The surface covered by this minibinder is a largely nonpolar patch of strands and loops, running out to the C-terminal tail of a fungal CENP-V/GFA domain-containing protein from leotiomyceta. All structures and effects on binding described here come from computation, not experiment.

Target sequence, possibly one domain of the full protein: MLGSGNHVCGNVSFVFSGEPAMTALCHCMDCQKWSGSAFSSNVAVPTAQFSVTKGLPRNPETGPELEFLAKNIVFSFVVPEGMPGITQIKTGSLQETNIPIAAEIFVTRRREYVSPVAGAIQASEML

Starting binder: QPKYTDKQIEAIARMMVIRKGFKVSELLKSGKSEEEIEKELQRMAKKAGLNLNKTEAKLLASLLREIIKKQ

Predicted structure:
Amino acid sequence: MLGSGNHVCGNVSFVFSGEPAMTALCHCMDCQKWSGSAFSSNVAVPTAQFSVTKGLPRNPETGPELEFLAKNIVFSFVVPEGMPGITQIKTGSLQETNIPIAAEIFVTRRREYVSPVAGAIQASEML
Amino acid sequence: QPKYTDKQIEAIARMMVIRKGFKVSELLKSGKSEEEIEKELQRMAKKAGLNLNKTEAKLLASLLREIIKKQ
Repeated sequence: MLGSGNHVCGNVSFVFSGEPAMTALCHCMDCQKWSGSAFSSNVAVPTAQFSVTKGLPRNPETGPELEFLAKNIVFSFVVPEGMPGITQIKTGSLQETNIPIAAEIFVTRRREYVSPVAGAIQASEML
Repeated sequence: QPKYTDKQIEAIARMMVIRKGFKVSELLKSGKSEEEIEKELQRMAKKAGLNLNKTEAKLLASLLREIIKKQ
């Protein structure tokens, strides 16, 4: 599978190959505050399978403005110790709009107006 | 009787690898019996509110071994 997406500004675009490792909603308070929404909606892909196709490539020396734009749709370039690199992509940035959700985490923080996604794992916190 | 579908168990496995892959790898290579490994996986899932029966834990262990082996 080959996926693609872009930031709303049009100046940053990306692709990824293979199947996503995970598709999840996160209801934790940090994700609510960060997204300005009821939850964050994410596709996790291995970083080795993710590439920026428009805009400056991410690296330690990239300017703050491009890094900020990338963080608005793609973040967490290196996951905690002992794990391969994972790139988290906000699903709202994807060209594909029909993204099945496999899991919801921190569901005890789910806002009262949001119903659980049918078929998705309902986890009270991160595994 | 199983509570979760095989697809849901696969999702649990993938979540564990993404967030706890090192800890899971250590558990699988620990030399513990399959029963001990399964019980620890049940315990980890229960902390997140996911109550796995024995059959589901066996499938989870098998999937975790497969996913980690491919990395």

The binder's first helix lies across target Met22, Ile121 and Leu127, while the end of its second helix and the following loop meet the tail around target Ser124. Each candidate is built on the template, the best design so far, and compared with it.

The first candidate is Gln8→His/Arg14→Lys/Ala48→Leu. Binder Gln8 hydrogen-bonds to the backbone of target Gly119 and rests on Ile121, Arg14 grazes target Ala21 and Met22, and Ala48 hydrogen-bonds through its backbone to target Ser124 while touching Glu125 and Leu127. Grafting these onto the template greatly loosens its predicted grip. No reliable placement emerges. Leucine may crowd the tail, or histidine may miss the hydrogen bond, but the effects cannot be separated.

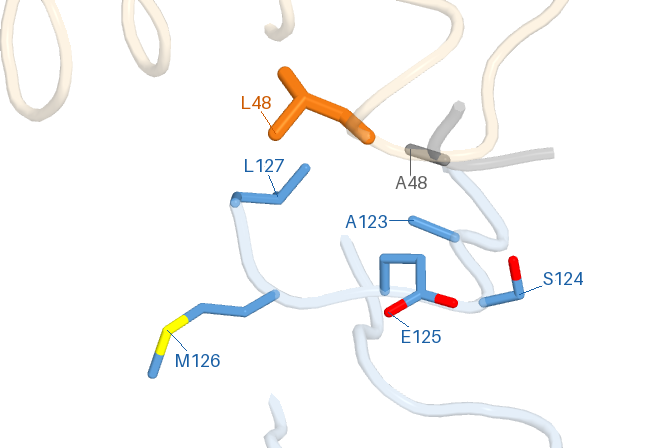
Ala48→Leu beside target Ser124, Glu125 and Leu127, with the old side chain gray, the new one orange and target residues blue. Dashes in these pictures mark polar contacts in a single prediction; some don't hold up in repeat predictions, and the text doesn't count them.

Next comes Ala11→Lys/Gly21→Pro/Phe22→Ala. Binder Ala11 just reaches target Met22, Ala102 and Ile121, Gly21 brushes target Gly82 and Met83, and Phe22 leans on that same Gly82. If the binder takes these on, its engagement will likely be severely impaired. The modelled complex becomes uncertain. A charge facing nonpolar residues, a proline in the helix and a lost ring are all possible causes.

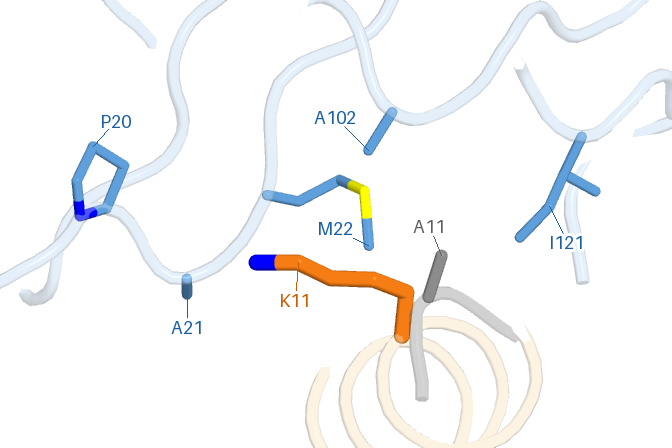
Ala11→Lys near target Met22, Ala102 and Ile121.

Ala11→Val alters that same light contact with target Met22, Ala102 and Ile121 on its own. The change is predicted to help binding. Valine sits firmly against all three residues, its two extra methyl groups probably filling space that alanine leaves empty. This candidate becomes the template.

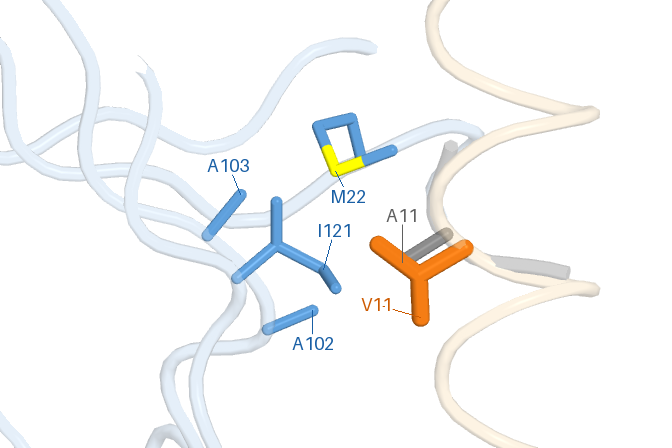
Ala11→Val among target Met22, Ala102, Ala103 and Ile121.

Ile18→Met replaces a binder helix residue lying against target Ala21, Met22 and Ile86. The computed verdict on the target: a probable wash. Methionine keeps Met22 and Ile86 and exchanges Ala21 for Met83, apparently trading one nonpolar contact for a comparable one. The template keeps isoleucine.

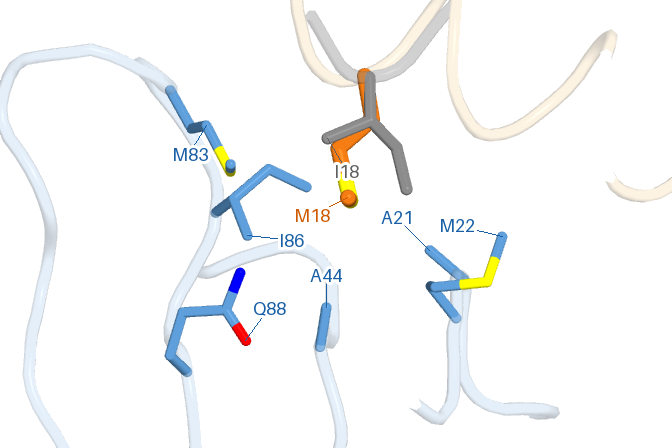
Ile18→Met with target Ala21, Met22, Met83 and Ile86.

In Gln8→Glu/Lys20→Ser/Leu50→Lys, binder Gln8 is the partner of target Gly119 and Ile121, Lys20 touches target Leu127 and hydrogen-bonds to its backbone, and Leu50 nestles against target Ile121, Ala123 and Leu127. The set is likely, relative to the template, highly detrimental to binding. The binder finds no dependable position. Lysine at 50 would bring charge into a hydrophobic cluster, and glutamate lacks glutamine's hydrogen-bond donor, though neither is tested alone.

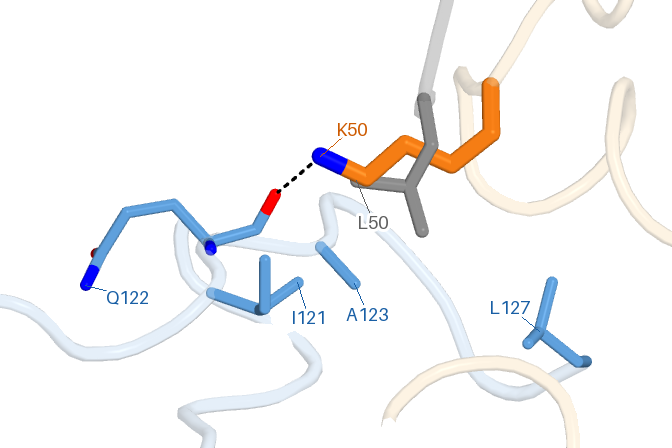
Leu50→Lys facing target Ile121, Ala123 and Leu127.

Tyr4→Pro/Gly21→Glu/Ala48→Pro changes the binder's ring on target Ile121, a glycine skimming target Met83, and the alanine bonded to target Ser124. When introduced, these substitutions sharply impair predicted binding, and the docking is unresolved. Proline has no backbone amide hydrogen and could distort the helix end that meets Ser124, but the other two changes may contribute.

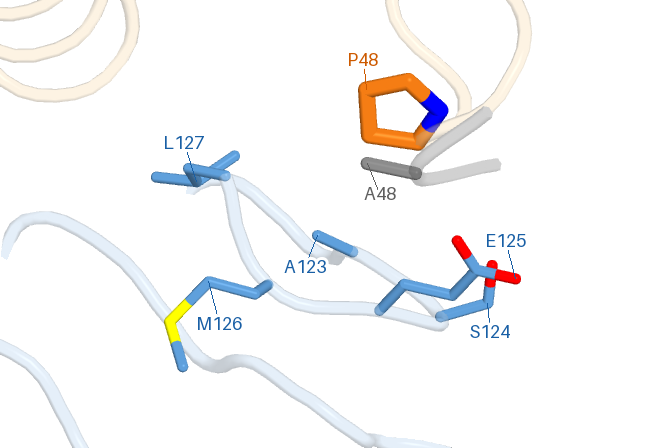
Ala48→Pro alongside the target tail from Ala123 to Leu127.

Tyr4→Leu changes only the binder loop residue resting on target Ile121. Grafting it onto the template is expected to loosen the grip considerably. Leucine hardly reaches Ile121, and binder Met15 loses its contact with that residue too. Hydrophobicity alone seems insufficient here: the ring's reach and broad face may help seat the helix.

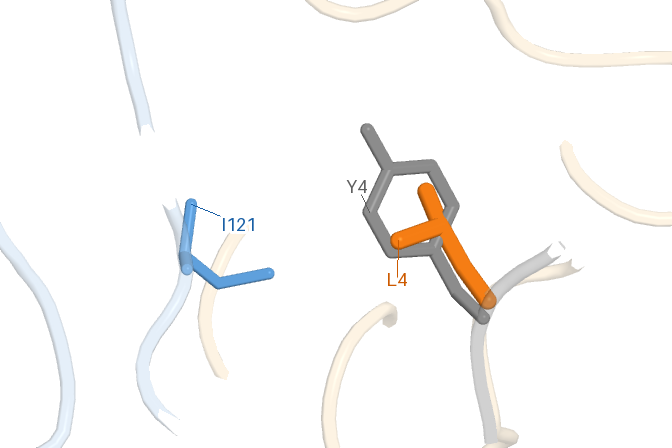
Tyr4→Leu next to target Ile121.

Arg19→Leu replaces a binder side chain that lies along target Met126 and Leu127. With it, engagement will likely be impaired. Leucine retains only Met126. Elsewhere, binder Phe22 gains target Val78 and Val79, and binder Val24 gains target Met83, but three links disappear: binder Gln8 to target Gly119, binder Ala48 to target Glu125, and binder Leu50 to target Leu127. The shorter, uncharged side chain may let the binder shift toward the target loop at the tail's expense.

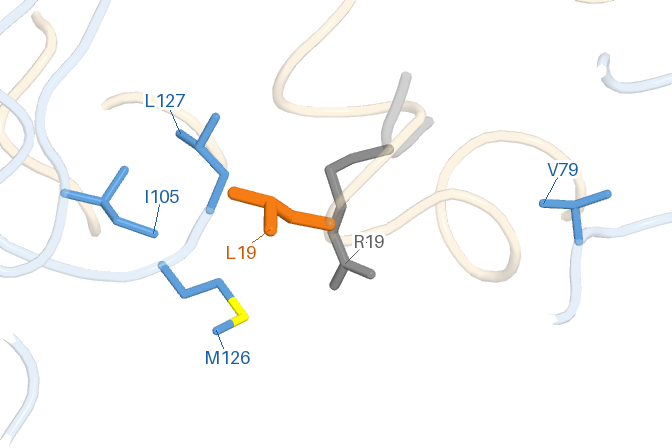
Arg19→Leu with target Val79, Ile105, Met126 and Leu127.

Lys20→Arg/Phe22→Tyr/Lys23→Gln involves binder Lys20, bonded to the backbone of target Leu127, Phe22, which in this template touches target Glu81, and Lys23, which has no lasting contact. The change is computed to be neutral for binding. Arginine preserves the hydrogen bond and side-chain contact, tyrosine only brushes target Pro80 and Met83, and glutamine stays free. These mild exchanges appear to spare what matters, and the template stands.

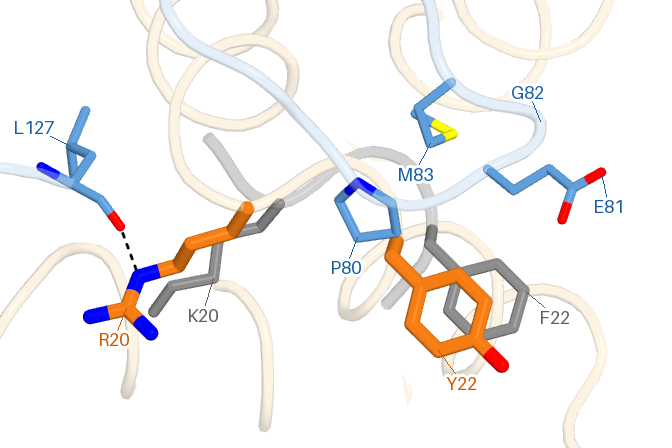
Lys20→Arg and Phe22→Tyr near target Pro80, Glu81, Met83 and Leu127.

Val11→Ile adds one carbon to the binder residue seated against target Met22, Ala102 and Ile121. The prediction on the target: probable impairment. Isoleucine keeps all three neighbors, but binder Lys20 loses its hydrogen bond to target Leu127. The space may fit valine closely enough that extra bulk nudges the helix, with consequences farther along it.

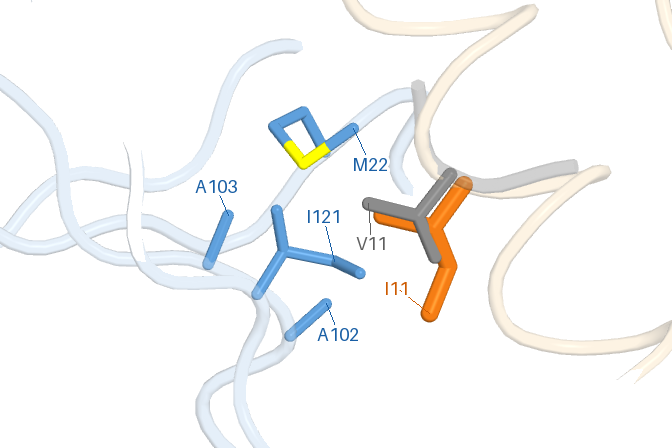
Val11→Ile among target Met22, Ala102, Ala103 and Ile121.

Gln8→Trp/Arg19→Leu/Lys20→Leu replaces the binder's hydrogen-bond partners for target Gly119 and Leu127, along with the arginine on target Met126 and Leu127. It is likely, relative to the template, very detrimental to binding. No trustworthy arrangement is found. Arg19→Leu is already unfavorable alone, and losing polar anchors at both ends of the helix plausibly compounds the cost.

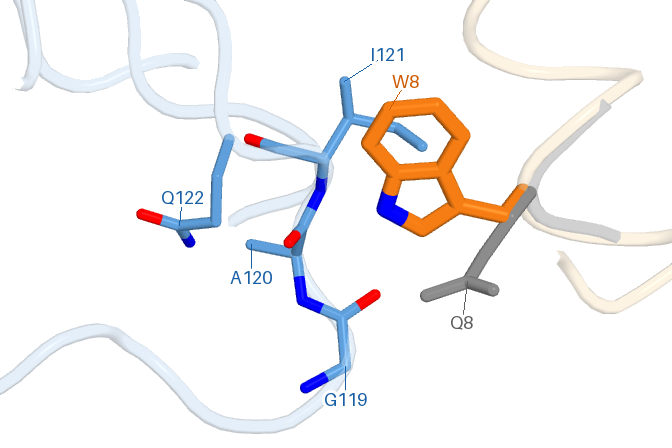
Gln8→Trp, laid onto the template's pose, beside target Gly119, Ala120 and Ile121.

Arg19→Lys/Lys20→Ser/Gly49→Asp also centers on the tail. Binder Arg19 touches target Met126 and Leu127, Lys20 touches and hydrogen-bonds to Leu127, and Gly49 grazes target Ser124. When introduced, the trio improves predicted binding. Lysine keeps both of arginine's contacts, serine keeps the hydrogen bond with less surface contact, and aspartate presses against Ser124 and forms a new hydrogen bond. That bond is an appealing explanation, although no candidate isolates it. All three substitutions enter the template.

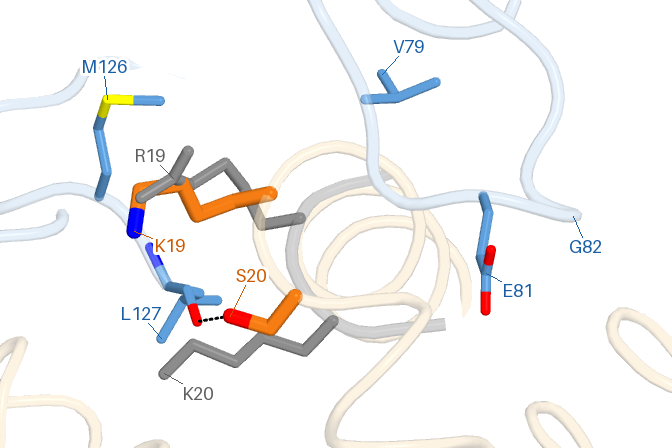
Arg19→Lys and Lys20→Ser near target Val79, Glu81, Met126 and Leu127.

Gln1→Gly/Val11→Ala/Arg14→Lys changes the binder's free first residue, the valine against target Met22, Ala102 and Ile121, and the arginine skimming target Ala21 and Met22. Grafting these onto the template loosens its modelled grip. Glycine and lysine behave like their predecessors, while alanine only just reaches its three neighbors. Since Ala11→Val helps by itself, its reversal is the likeliest cause.

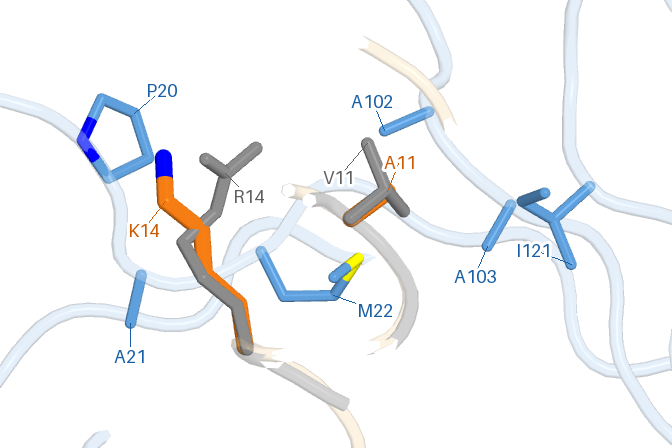
Val11→Ala and Arg14→Lys with target Ala21, Met22, Ala102 and Ile121.

Phe22→Arg replaces a binder ring that now rests on target Pro80. If the binder takes it on, engagement will likely be preserved. Arginine also lies against Pro80, presumably using its long hydrocarbon stem, so this edge position does not seem to need an aromatic ring. The template is unchanged.

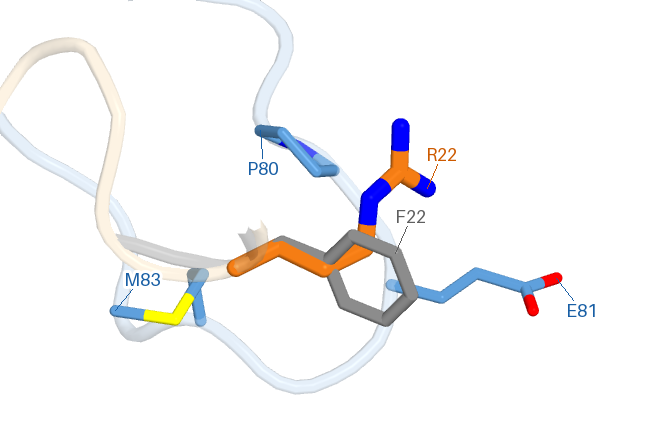
Phe22→Arg beside target Pro80, Glu81 and Met83.

In Arg14→Lys/Ile18→Met/Glu35→Lys, binder Arg14 lightly touches target Ala21 and Met22, Ile18 sits against both and Ile86, and Glu35 has no steady partner. The change is predicted to be neutral for binding and is not kept. Methionine holds target Met22 and reaches Ala44 in place of Ala21 and Ile86, while neither lysine adds a contact. The patch opposite binder position 18 seems to accept either nonpolar shape.

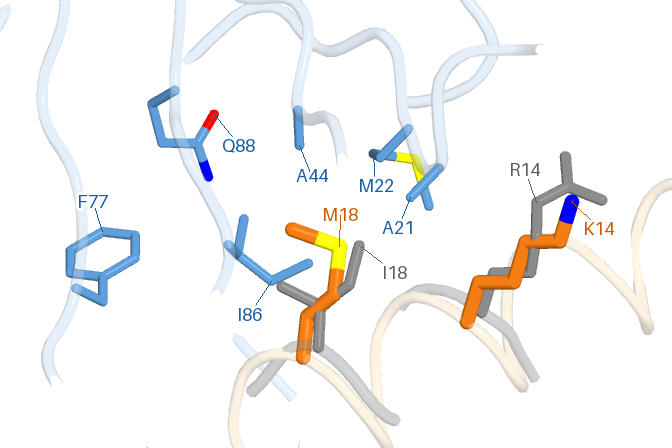
Ile18→Met and Arg14→Lys with target Ala21, Met22, Ala44 and Ile86.

Phe22→Arg/Lys23→Arg/Asn53→Thr combines the binder residue on target Pro80 with two that make no persistent contact. The computed result on the target: a probable wash. Arg22 again meets Pro80 and the other two remain unengaged, which probably explains the indifference. The template stays.

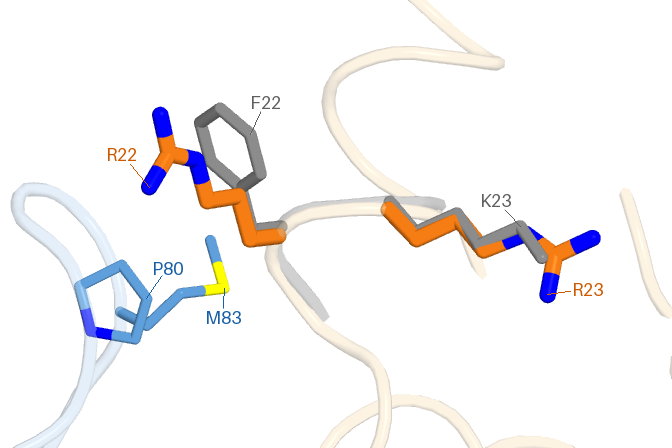
Phe22→Arg and Lys23→Arg near target Pro80 and Met83.

Ile12→Val trims a binder helix residue that touches target Ile121. It is likely, relative to the template, neutral for binding. Valine still reaches Ile121, suggesting that the missing carbon contributes little. Isoleucine is retained.

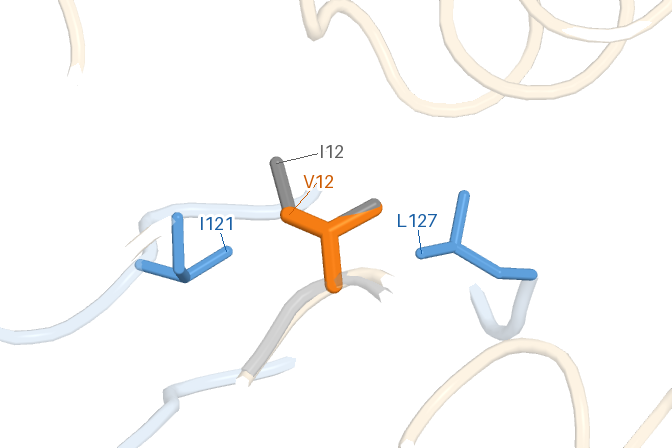
Ile12→Val with target Ile121 and Leu127.

Lys3→Asn/Thr5→Ser/Ile18→Met changes two binder loop residues without stable contacts and the isoleucine on target Ala21, Met22 and Ile86. When introduced, these have no appreciable effect on predicted binding. The loop residues stay unengaged, and methionine again meets target Met22 and Ala44, apparently an even exchange. The template is left as it is.

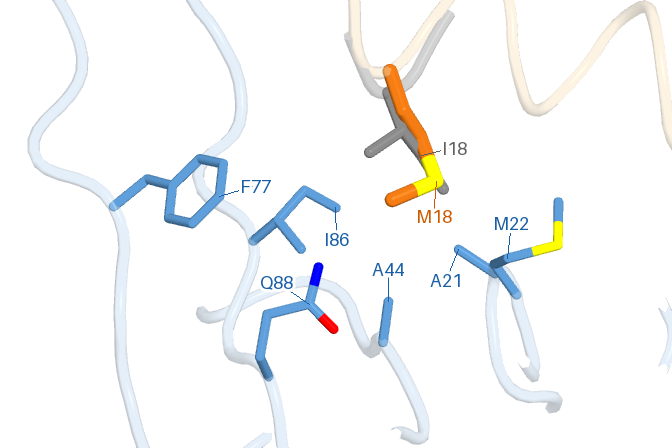
Ile18→Met among target Ala21, Met22, Ala44 and Ile86.

The best design overall carries Ala11→Val/Arg19→Lys/Lys20→Ser/Gly49→Asp. It is predicted to bind far better than the starting binder, with a confidently modelled interface.

Final binder: QPKYTDKQIEVIARMMVIKSGFKVSELLKSGKSEEEIEKELQRMAKKADLNLNKTEAKLLASLLREIIKKQ

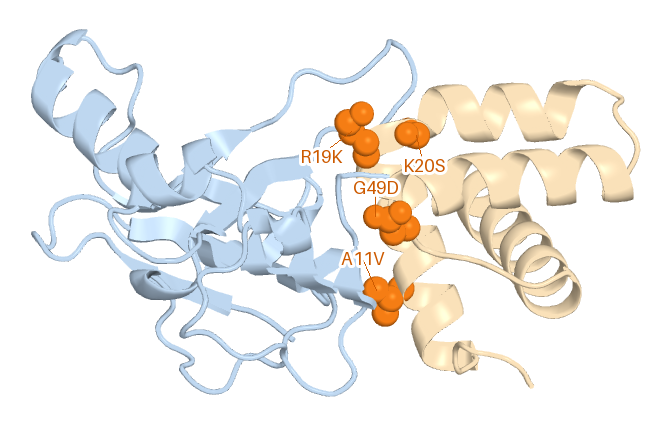
The whole final complex, with the target pale blue, the binder pale orange and side chains that differ from the start as orange spheres.

The predictions favor a binder that encloses target Ile121 with closely fitted side chains: the ring of Tyr4, Val11, isoleucine or valine at 12, Met15 and Leu50. Size matters at binder position 11, where valine outperforms both alanine and isoleucine. Binder Met15 also spans target Met22, Ala103 and Leu127, and Met16 adds to the cover on Leu127, although neither methionine is varied. Binder position 18 takes isoleucine or methionine against target Met22, and position 22 accepts phenylalanine or arginine against target Pro80.

Around this core, the favored design keeps hydrogen bonds from binder Gln8 to target Gly119, from binder position 20 (serine, lysine or arginine) to target Leu127, and from binder Ala48 and Asp49 to target Ser124. A long, basic side chain at binder position 19 covers target Met126 and Leu127. The predictions argue directly against leucine at binder positions 4 and 19. Less certainly, because these appear only in combinations, they discourage charge at 11 or 50, proline at 4, 21 or 48, bulk at 48, and replacing Gln8.